# Designing a minibinder for a Cyclobacterium DUF3052 protein

The target is a DUF3052 domain-containing protein from Cyclobacterium.

Target sequence: MHGMDAVFKKLNFKSQENVLVVAAPESFRAPMEAMEAHTRVYEQPEEGEKIEFALIFGKTKADMETHARAVLPHLENDAVFWIAYPKKSSKNYRADYDRDNGWELLGEWRMEPVRQVAIDQDWSALRFRKVETIPKLTRKFGLLTEKPKS

Starting minibinder: QEVPKFTAEEIALAEEVYEKTQTDGEFLYAMYILGVSKEFLDKLRIAYAFMLKSDDKDDLIEFVKKNLEQ

Predicted complex (target, then binder):
């Protein structure tokens, strides 16, 4: 009970005073409850508040885009921003988008995926950052949008 | 191209650096700056490419850990 939740550690939670989690599935409630000892967890953007850490769950591309449109305008510069999407191996969800496809909205906002993590057996998450905040030297080492060569 | 394998020592270092970084690019760059061997860095880049091809998405570090040498 005293330790920081393992999934939030993977999501680069450090000392943020507020954590937004949008559309969390029931399977994510225990991680959210565990974090209440360390930070304020909330589930909807609040008027006048900038967002320093956000995790959106999107069962479908349309759900993901709806939630992202509500969050993107209010992100602090270089906020920690993750989008969780169903794994292709999930037995509980079938998504119409995946790691490589369906991120056109994020591209419109000039955001690129920079890290992928597994949340659980049903969900993976991608971290997005504005292109201008990604250090140029680190781009050549691990940009997720680069295709591997055969 | 074969799935790369890593020694326990390589995995321990990779875990430490991965935990201190926020993006996969930052992780690979930090390993480069630390001066790890070319062979180790090449293996990490190959592992990253394999992870990007996978439909069941592990973290990069979990993929590396699953590929322990003997």
């Amino acid at each position: 009970m005293h330790g920081m939740d393992a999934v939030f550690k993977k999501l680069n939670f450090k000392s943020q005073e507020n954590v937004l989690v949008v559309a969390a599935p029931e399977s994510f409630r225990a991680p959210m409850e565990a974090m209440e000892a360390h930070t304020r967890v909330y589930e909807q953007p609040e008027e006048g508040e900038k967002i320093e850490f956000a995790l959106i769950f999107g069962k479908t591309k349309a759900d993901m885009e709806t939630h992202a449109r509500a969050v993107l305008p209010h992100l602090e510069n270089d906020a920690v921003f993750w989008i969780a999407y169903p794994k292709k191996s999930s037995k509980n969800y079938r998504a119409d988008y995946d790691r490589d496809n369906g991120w056109e909205l994020l591209g419109e906002w000039r955001m690129e995926p920079v890290r992928q993590v597994a949340i659980d057996q049903d969900w993976s998450a991608l971290r997005f950052r504005k292109v201008e905040t990604i250090p140029k030297l680190t781009r050549k080492f691990g940009l997720l949008t680069e295709k591997p060569k055969s | 191209q074969e799935v790369p394998k890593f020694t326990a020592e390589e995995i321990a270092l990779a875990e430490e650096v991965y935990e201190k970084t926020q993006t996969d690019g930052e992780f690979l760059y930090a390993m480069y700056i630390l001066g790890v061997s070319k062979e180790f860095l090449d293996k990490l880049r190959i592992a990253y490419a394999f992870m990007l091809k996978s439909d069941d998405k592990d973290d990069l570090i979990e993929f590396v850990k699953k590929n322990l040498e003997q």

Every structure and binding effect here is a computational prediction, with no experimental measurement behind it.

## The binder's loops

The binder's Asp58, in the loop after helix 3, only grazes the target's Gln116. Would Asp58→Ser be worth keeping? Not especially; predicted binding barely changes. Ser58 hydrogen-bonds to Gln116 through its backbone, but the binder's Asp56 loses a bond to the target's Ser89. The starting design remains the parent, the design on which the next variant is built.

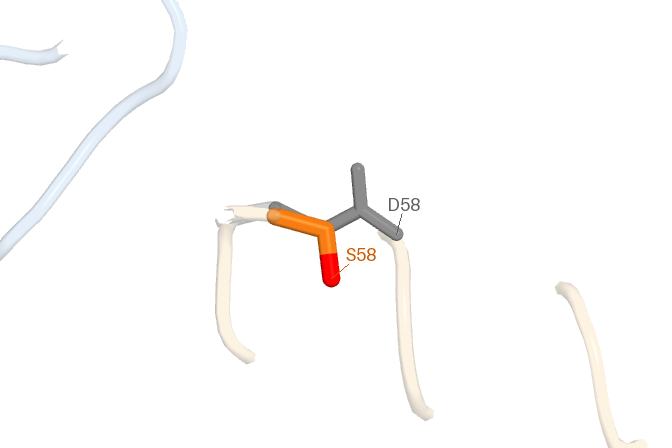
Asp58→Ser, with no target residue near enough to draw; close-ups show the old side chain in gray, the new in orange and target residues in blue. Only one of the repeated predictions is pictured each time, with dashes for its possible hydrogen bonds; a bond that most other predictions lack is treated as absent in the text.

Thr23, in the loop before helix 2, rests against the target's Val114 and bonds to Arg115 through its backbone. Would the binder bind better or worse after Thr23→Asp? Far better, by prediction. Asp23 keeps both contacts and adds a salt bridge to the target's Arg129, the likely source of the gain. This variant becomes the parent.

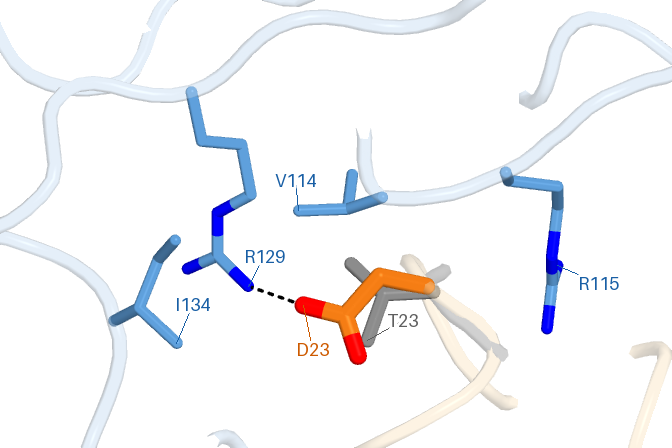
Thr23→Asp beside the target's Val114, Arg115 and Arg129.

The loop residue Asp59 pairs with the target's Lys10, touches Val117 and hydrogen-bonds to the backbone of Ala118. After Asp59→His, does the binder bind more or less avidly? Less avidly, the prediction suggests. His59 lies against Lys10 and Val117 but makes neither polar bond. The binder's Asp58 takes up Lys10, apparently without making good the loss, and the parent stays.

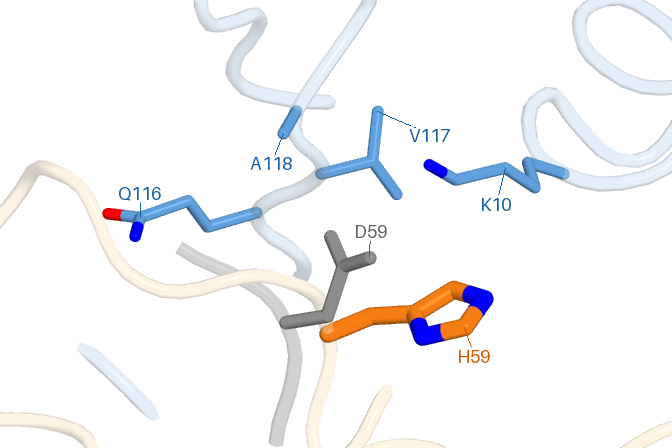
Asp59→His among the target's Lys10, Val117 and Ala118.

## The helices and an adjoining loop

Arg45, on helix 3, leans on the target's Phe141 and Thr145. If Arg45→His were adopted, would it be worth keeping? Not especially; computed binding is about the same, so it is left behind. His45 still reaches Phe141, suggesting that this contact does not require arginine.

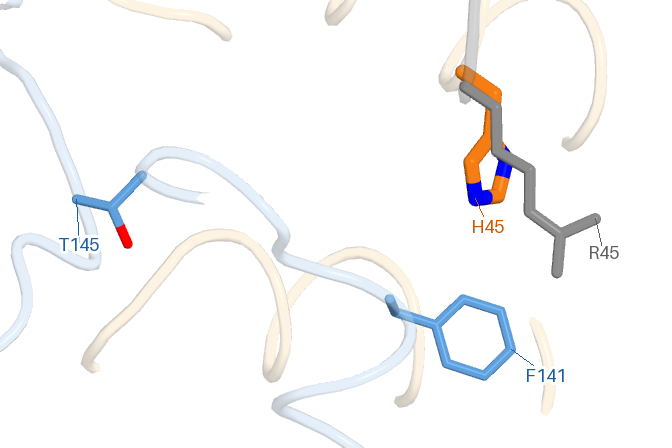
Arg45→His near the target's Phe141 and Thr145.

Leu28, on helix 2, touches the target's Phe141, while Leu52, on helix 3, bonds to Arg99 through its backbone. Would binding be better or worse with Leu28→Pro and Leu52→Trp together? Far worse, in the prediction, and both are discarded. The variant has no reliably placed complex from which to read contacts. Proline may disrupt the helix and tryptophan may crowd the interface, but their effects cannot be separated.

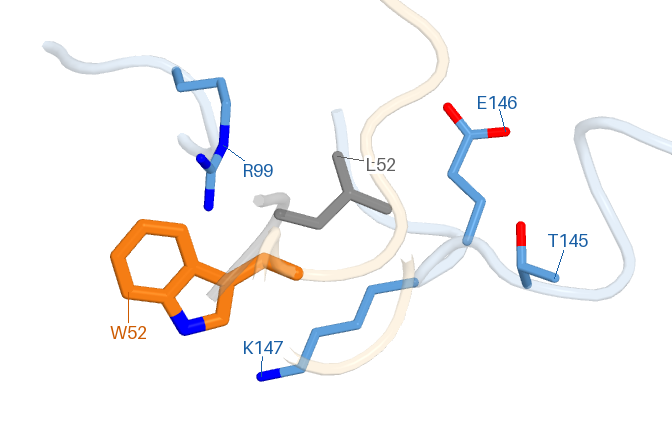
Leu52→Trp, with the variant laid onto the parent's pose, near the target's Arg99, Thr145, Glu146 and Lys147.

The loop residue Gln22 touches the target's Asn12 and hydrogen-bonds to Arg127. If Gln22→Glu is combined with Leu28→Val, changing the leucine that meets Phe141, is binding more or less avid? Apparently neither; modelled binding looks unchanged. Glu22 forms a salt bridge with Arg127, while Val28 has no lasting contact and the binder's Asp55 loses its pairing with the target's Lys88. Gains and losses may cancel, and neither substitution is carried forward.

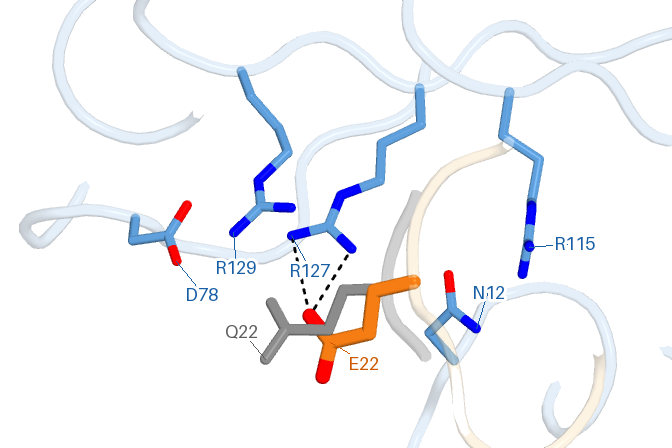
Gln22→Glu with the target's Asn12, Arg115, Arg127 and Arg129.

Ala49, on helix 3, just brushes the target's Thr145. Would Ala49→Leu be worth adopting? Not really; expected binding hardly moves. The longer side chain reaches the target's Leu143, but the binder's Arg45 leaves Phe141, so one hydrophobic contact may simply replace another.

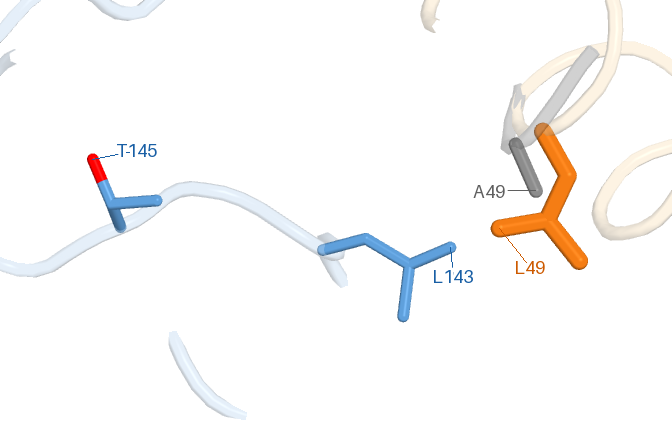
Ala49→Leu near the target's Leu143 and Thr145.

## Around the loop after helix 3

Asp59 still holds the target's Lys10, Val117 and Ala118. Would the binder do better or worse after Asp59→Ser? Neither; predicted binding is similar, and the parent stays. Ser59 keeps only Val117, but the binder's Glu62 now pairs with Lys10. A small residue may be tolerated because it leaves room for a neighbour to supply the charge.

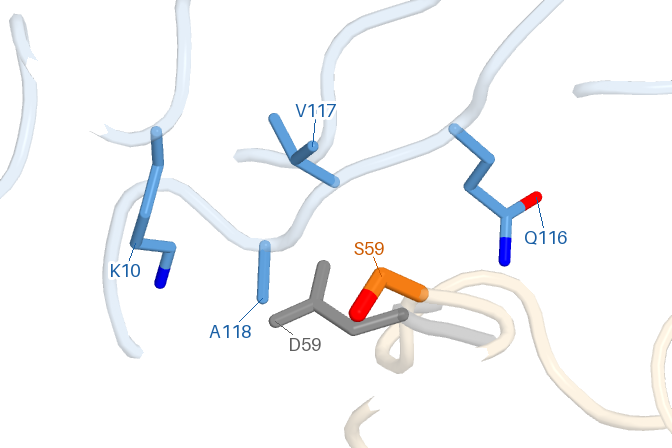
Asp59→Ser among the target's Lys10, Val117 and Ala118.

In the current parent, Asp58 pairs with the target's Lys87, touches Ala118 and hydrogen-bonds to Ser124. After Asp58→Tyr, is binding more or less avid? Apparently neither, as computed, so Asp58 remains. Tyr58 trades those contacts for a backbone bond to Gln116, which needs no particular side chain.

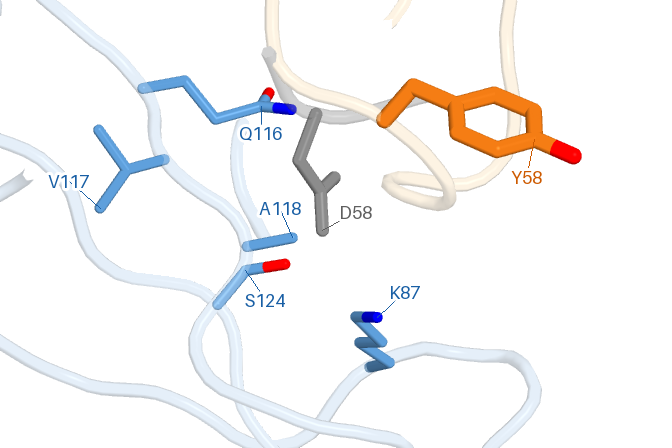
Asp58→Tyr with the target's Lys87, Gln116, Ala118 and Ser124.

Ala49 skims the target's Thr145, and Asp58 engages Lys87, Ala118 and Ser124. Would Ala49→Val together with Asp58→Asn be worth keeping? Not especially; predicted binding barely changes. Val49 finds no consistent partner, and Asn58 makes the same backbone bond to Gln116 as serine and tyrosine. Position 58 seems largely indifferent to its side chain.

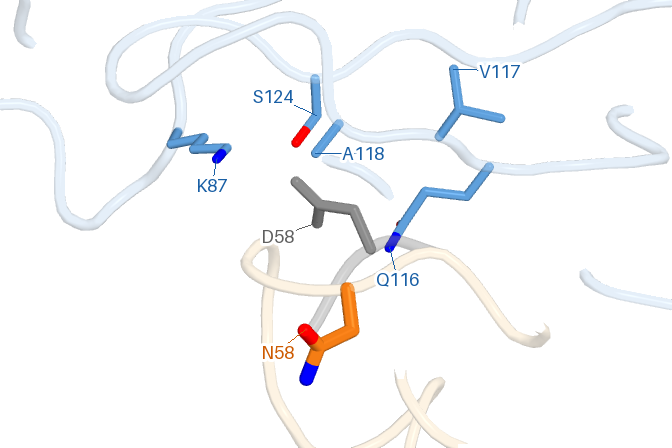
Asp58→Asn with the target's Lys87, Gln116, Ala118 and Ser124.

Would binding be better or worse after Asp59→Ile, replacing the partner of the target's Lys10, Val117 and Ala118? Worse, the prediction indicates, so the aspartate stays. Ile59 nestles against Gln116 and Val117, but its hydrocarbon side chain can form neither the salt bridge nor the hydrogen bond. Unlike with serine, Glu62 does not step in.

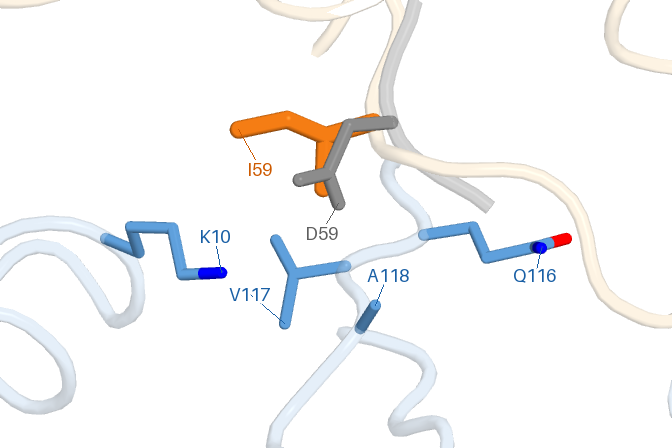
Asp59→Ile among the target's Lys10, Gln116, Val117 and Ala118.

## Helix positions near the target's Thr138 and Phe141

Glu26, on helix 2, makes only glancing contact with the target's Thr138. After Glu26→Ser, does the binder bind more or less avidly? Less avidly, by prediction, and the substitution is dropped. Ser26 is just as marginal, so the contacts do not explain the result. Losing negative charge near a basic surface, or serine's weaker preference for helices, might contribute.

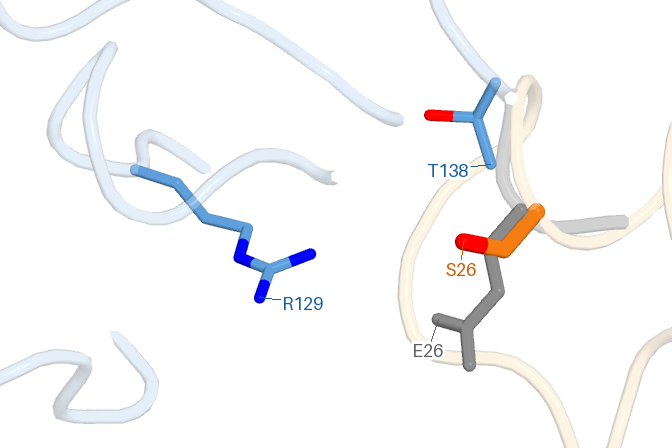
Glu26→Ser near the target's Arg129 and Thr138.

Arg45 lies against the target's Phe141 and Thr145. Is Arg45→Lys worth adopting? Not particularly; modelled binding stays about level. Like histidine, lysine keeps Phe141 and gives up Thr145, which therefore seems to matter little.

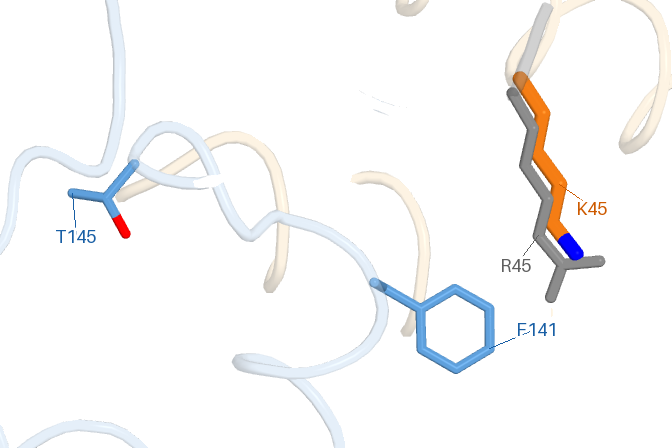
Arg45→Lys near the target's Phe141 and Thr145.

## Loops facing the target's lysines and arginines

The loop residue Lys57 scarcely meets the target's Gln116 in this parent, and in the starting design it sat close to Arg99. Would binding be better or worse after Lys57→Asp? Better, as computed. Asp57 forms a salt bridge with the target's Arg99, hydrogen-bonds to Tyr85, touches Lys87 and bonds to Ser124 through its backbone. Reversing the charge probably suits this positive pocket, and the variant becomes the parent.

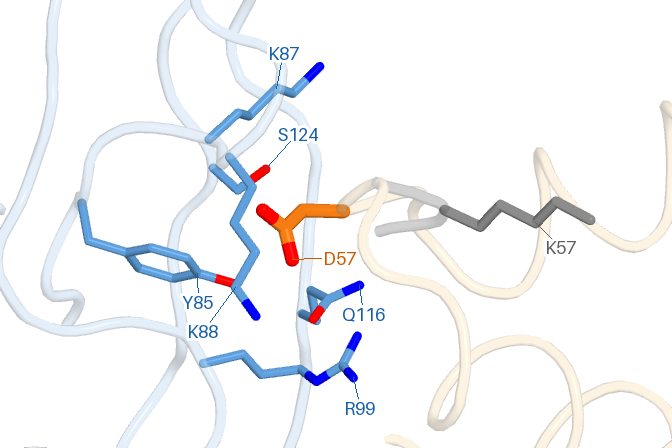
Lys57→Asp, with the old binder laid onto the new pose, among the target's Tyr85, Lys87, Arg99 and Ser124.

Gln22 hydrogen-bonds to the target's Arg127, while Met51, on helix 3, only skirts Arg99 and Gln116. After Gln22→Glu and Met51→Phe, is binding more or less avid? More avid, the prediction suggests, and both enter the parent. Glu22 pairs with Arg127 and touches Asn12, and Phe51 bonds to Arg99 through its backbone. The binder also shifts, its Tyr29 moving from the target's Leu137 and Thr138 to Lys136. Neither substitution was tried alone, so neither can claim the gain.

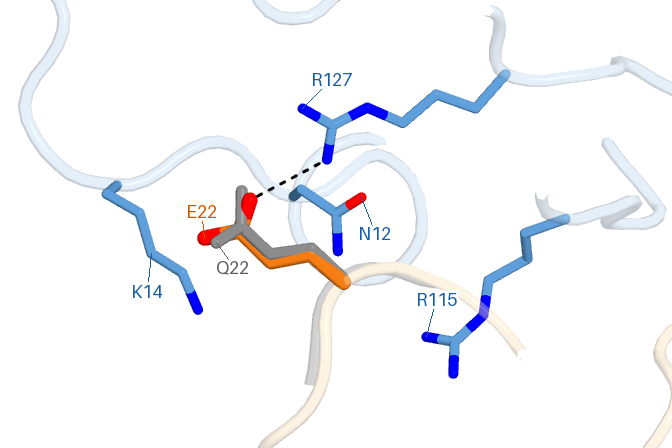
Gln22→Glu with the target's Asn12, Lys14, Arg115 and Arg127.

Asp59 retains its contacts with the target's Lys10, Val117 and Ala118 in the new parent. Would Asp59→Tyr be worth keeping? No; predicted binding declines sharply. Tyr59 presses against Lys10, Gln116 and Val117 without either polar bond, and the binder's Asp56 loses its backbone bond to Gln116. As with histidine and isoleucine, extra bulk seems a poor exchange for the carboxylate.

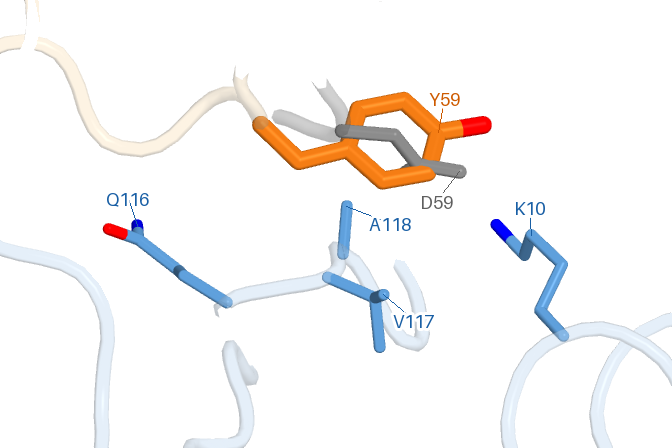
Asp59→Tyr among the target's Lys10, Gln116, Val117 and Ala118.

Asp23 touches the target's Val114, bonds to Arg115 through its backbone and pairs with Arg129. Would binding be better or worse after Asp23→Val? Worse, in the prediction, so the parent stays. Val23 preserves the first two contacts but loses the salt bridge, supporting the inference that charge is what makes aspartate valuable here.

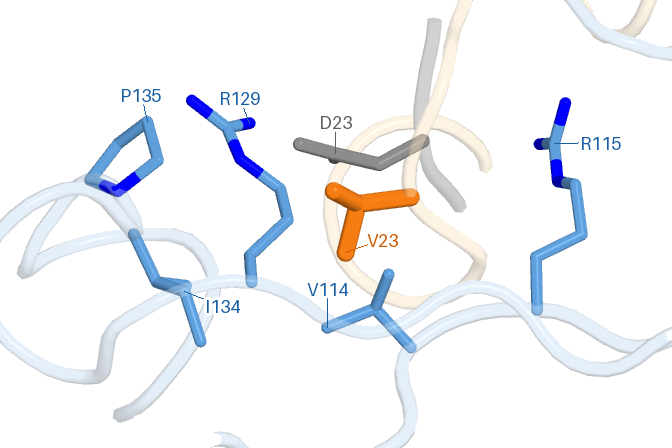
Asp23→Val beside the target's Val114, Arg115 and Arg129.

## What the target wants from a binder

The best design carries Gln22→Glu, Thr23→Asp, Met51→Phe and Lys57→Asp. Its interface is modelled with confidence, and it is predicted to bind far better than the starting design.

Final minibinder: QEVPKFTAEEIALAEEVYEKTEDDGEFLYAMYILGVSKEFLDKLRIAYAFFLKSDDDDDLIEFVKKNLEQ

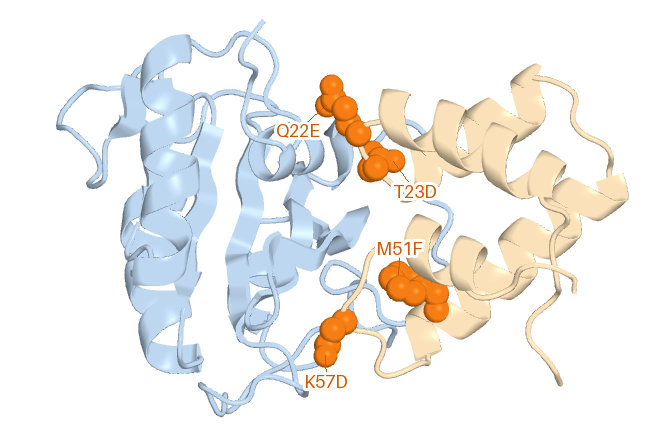
The whole final complex, with the target pale blue, the binder pale orange and side chains that differ from the start as orange spheres.

The predictions favor acidic side chains in and beside two binder loops that face the target's arginines and lysines. In the first, Asp23 pairs with Arg129 and has the clearest support. Glu22 meets the target's Arg127, though it helps only as part of a pair with Phe51. The binder's Tyr18, Thr21 and Asp24, never varied, gather around the target's Arg115.

In the second loop, the predictions favor aspartate over lysine at position 57, which in the final pose lies by the target's Lys87, Lys88 and Ser124. Asp55 pairs with the target's Lys88, and Asp59 with Lys10. Serine is tolerated at position 59, but histidine, isoleucine and especially tyrosine are disfavored.

Positions 45, 49 and 58 accept the replacements tried, with no predicted gain. The predictions argue against valine at 23, serine at 26, and proline at 28 combined with tryptophan at 52. Overall, they favor a well-placed negative charge over added hydrophobic bulk in the loops.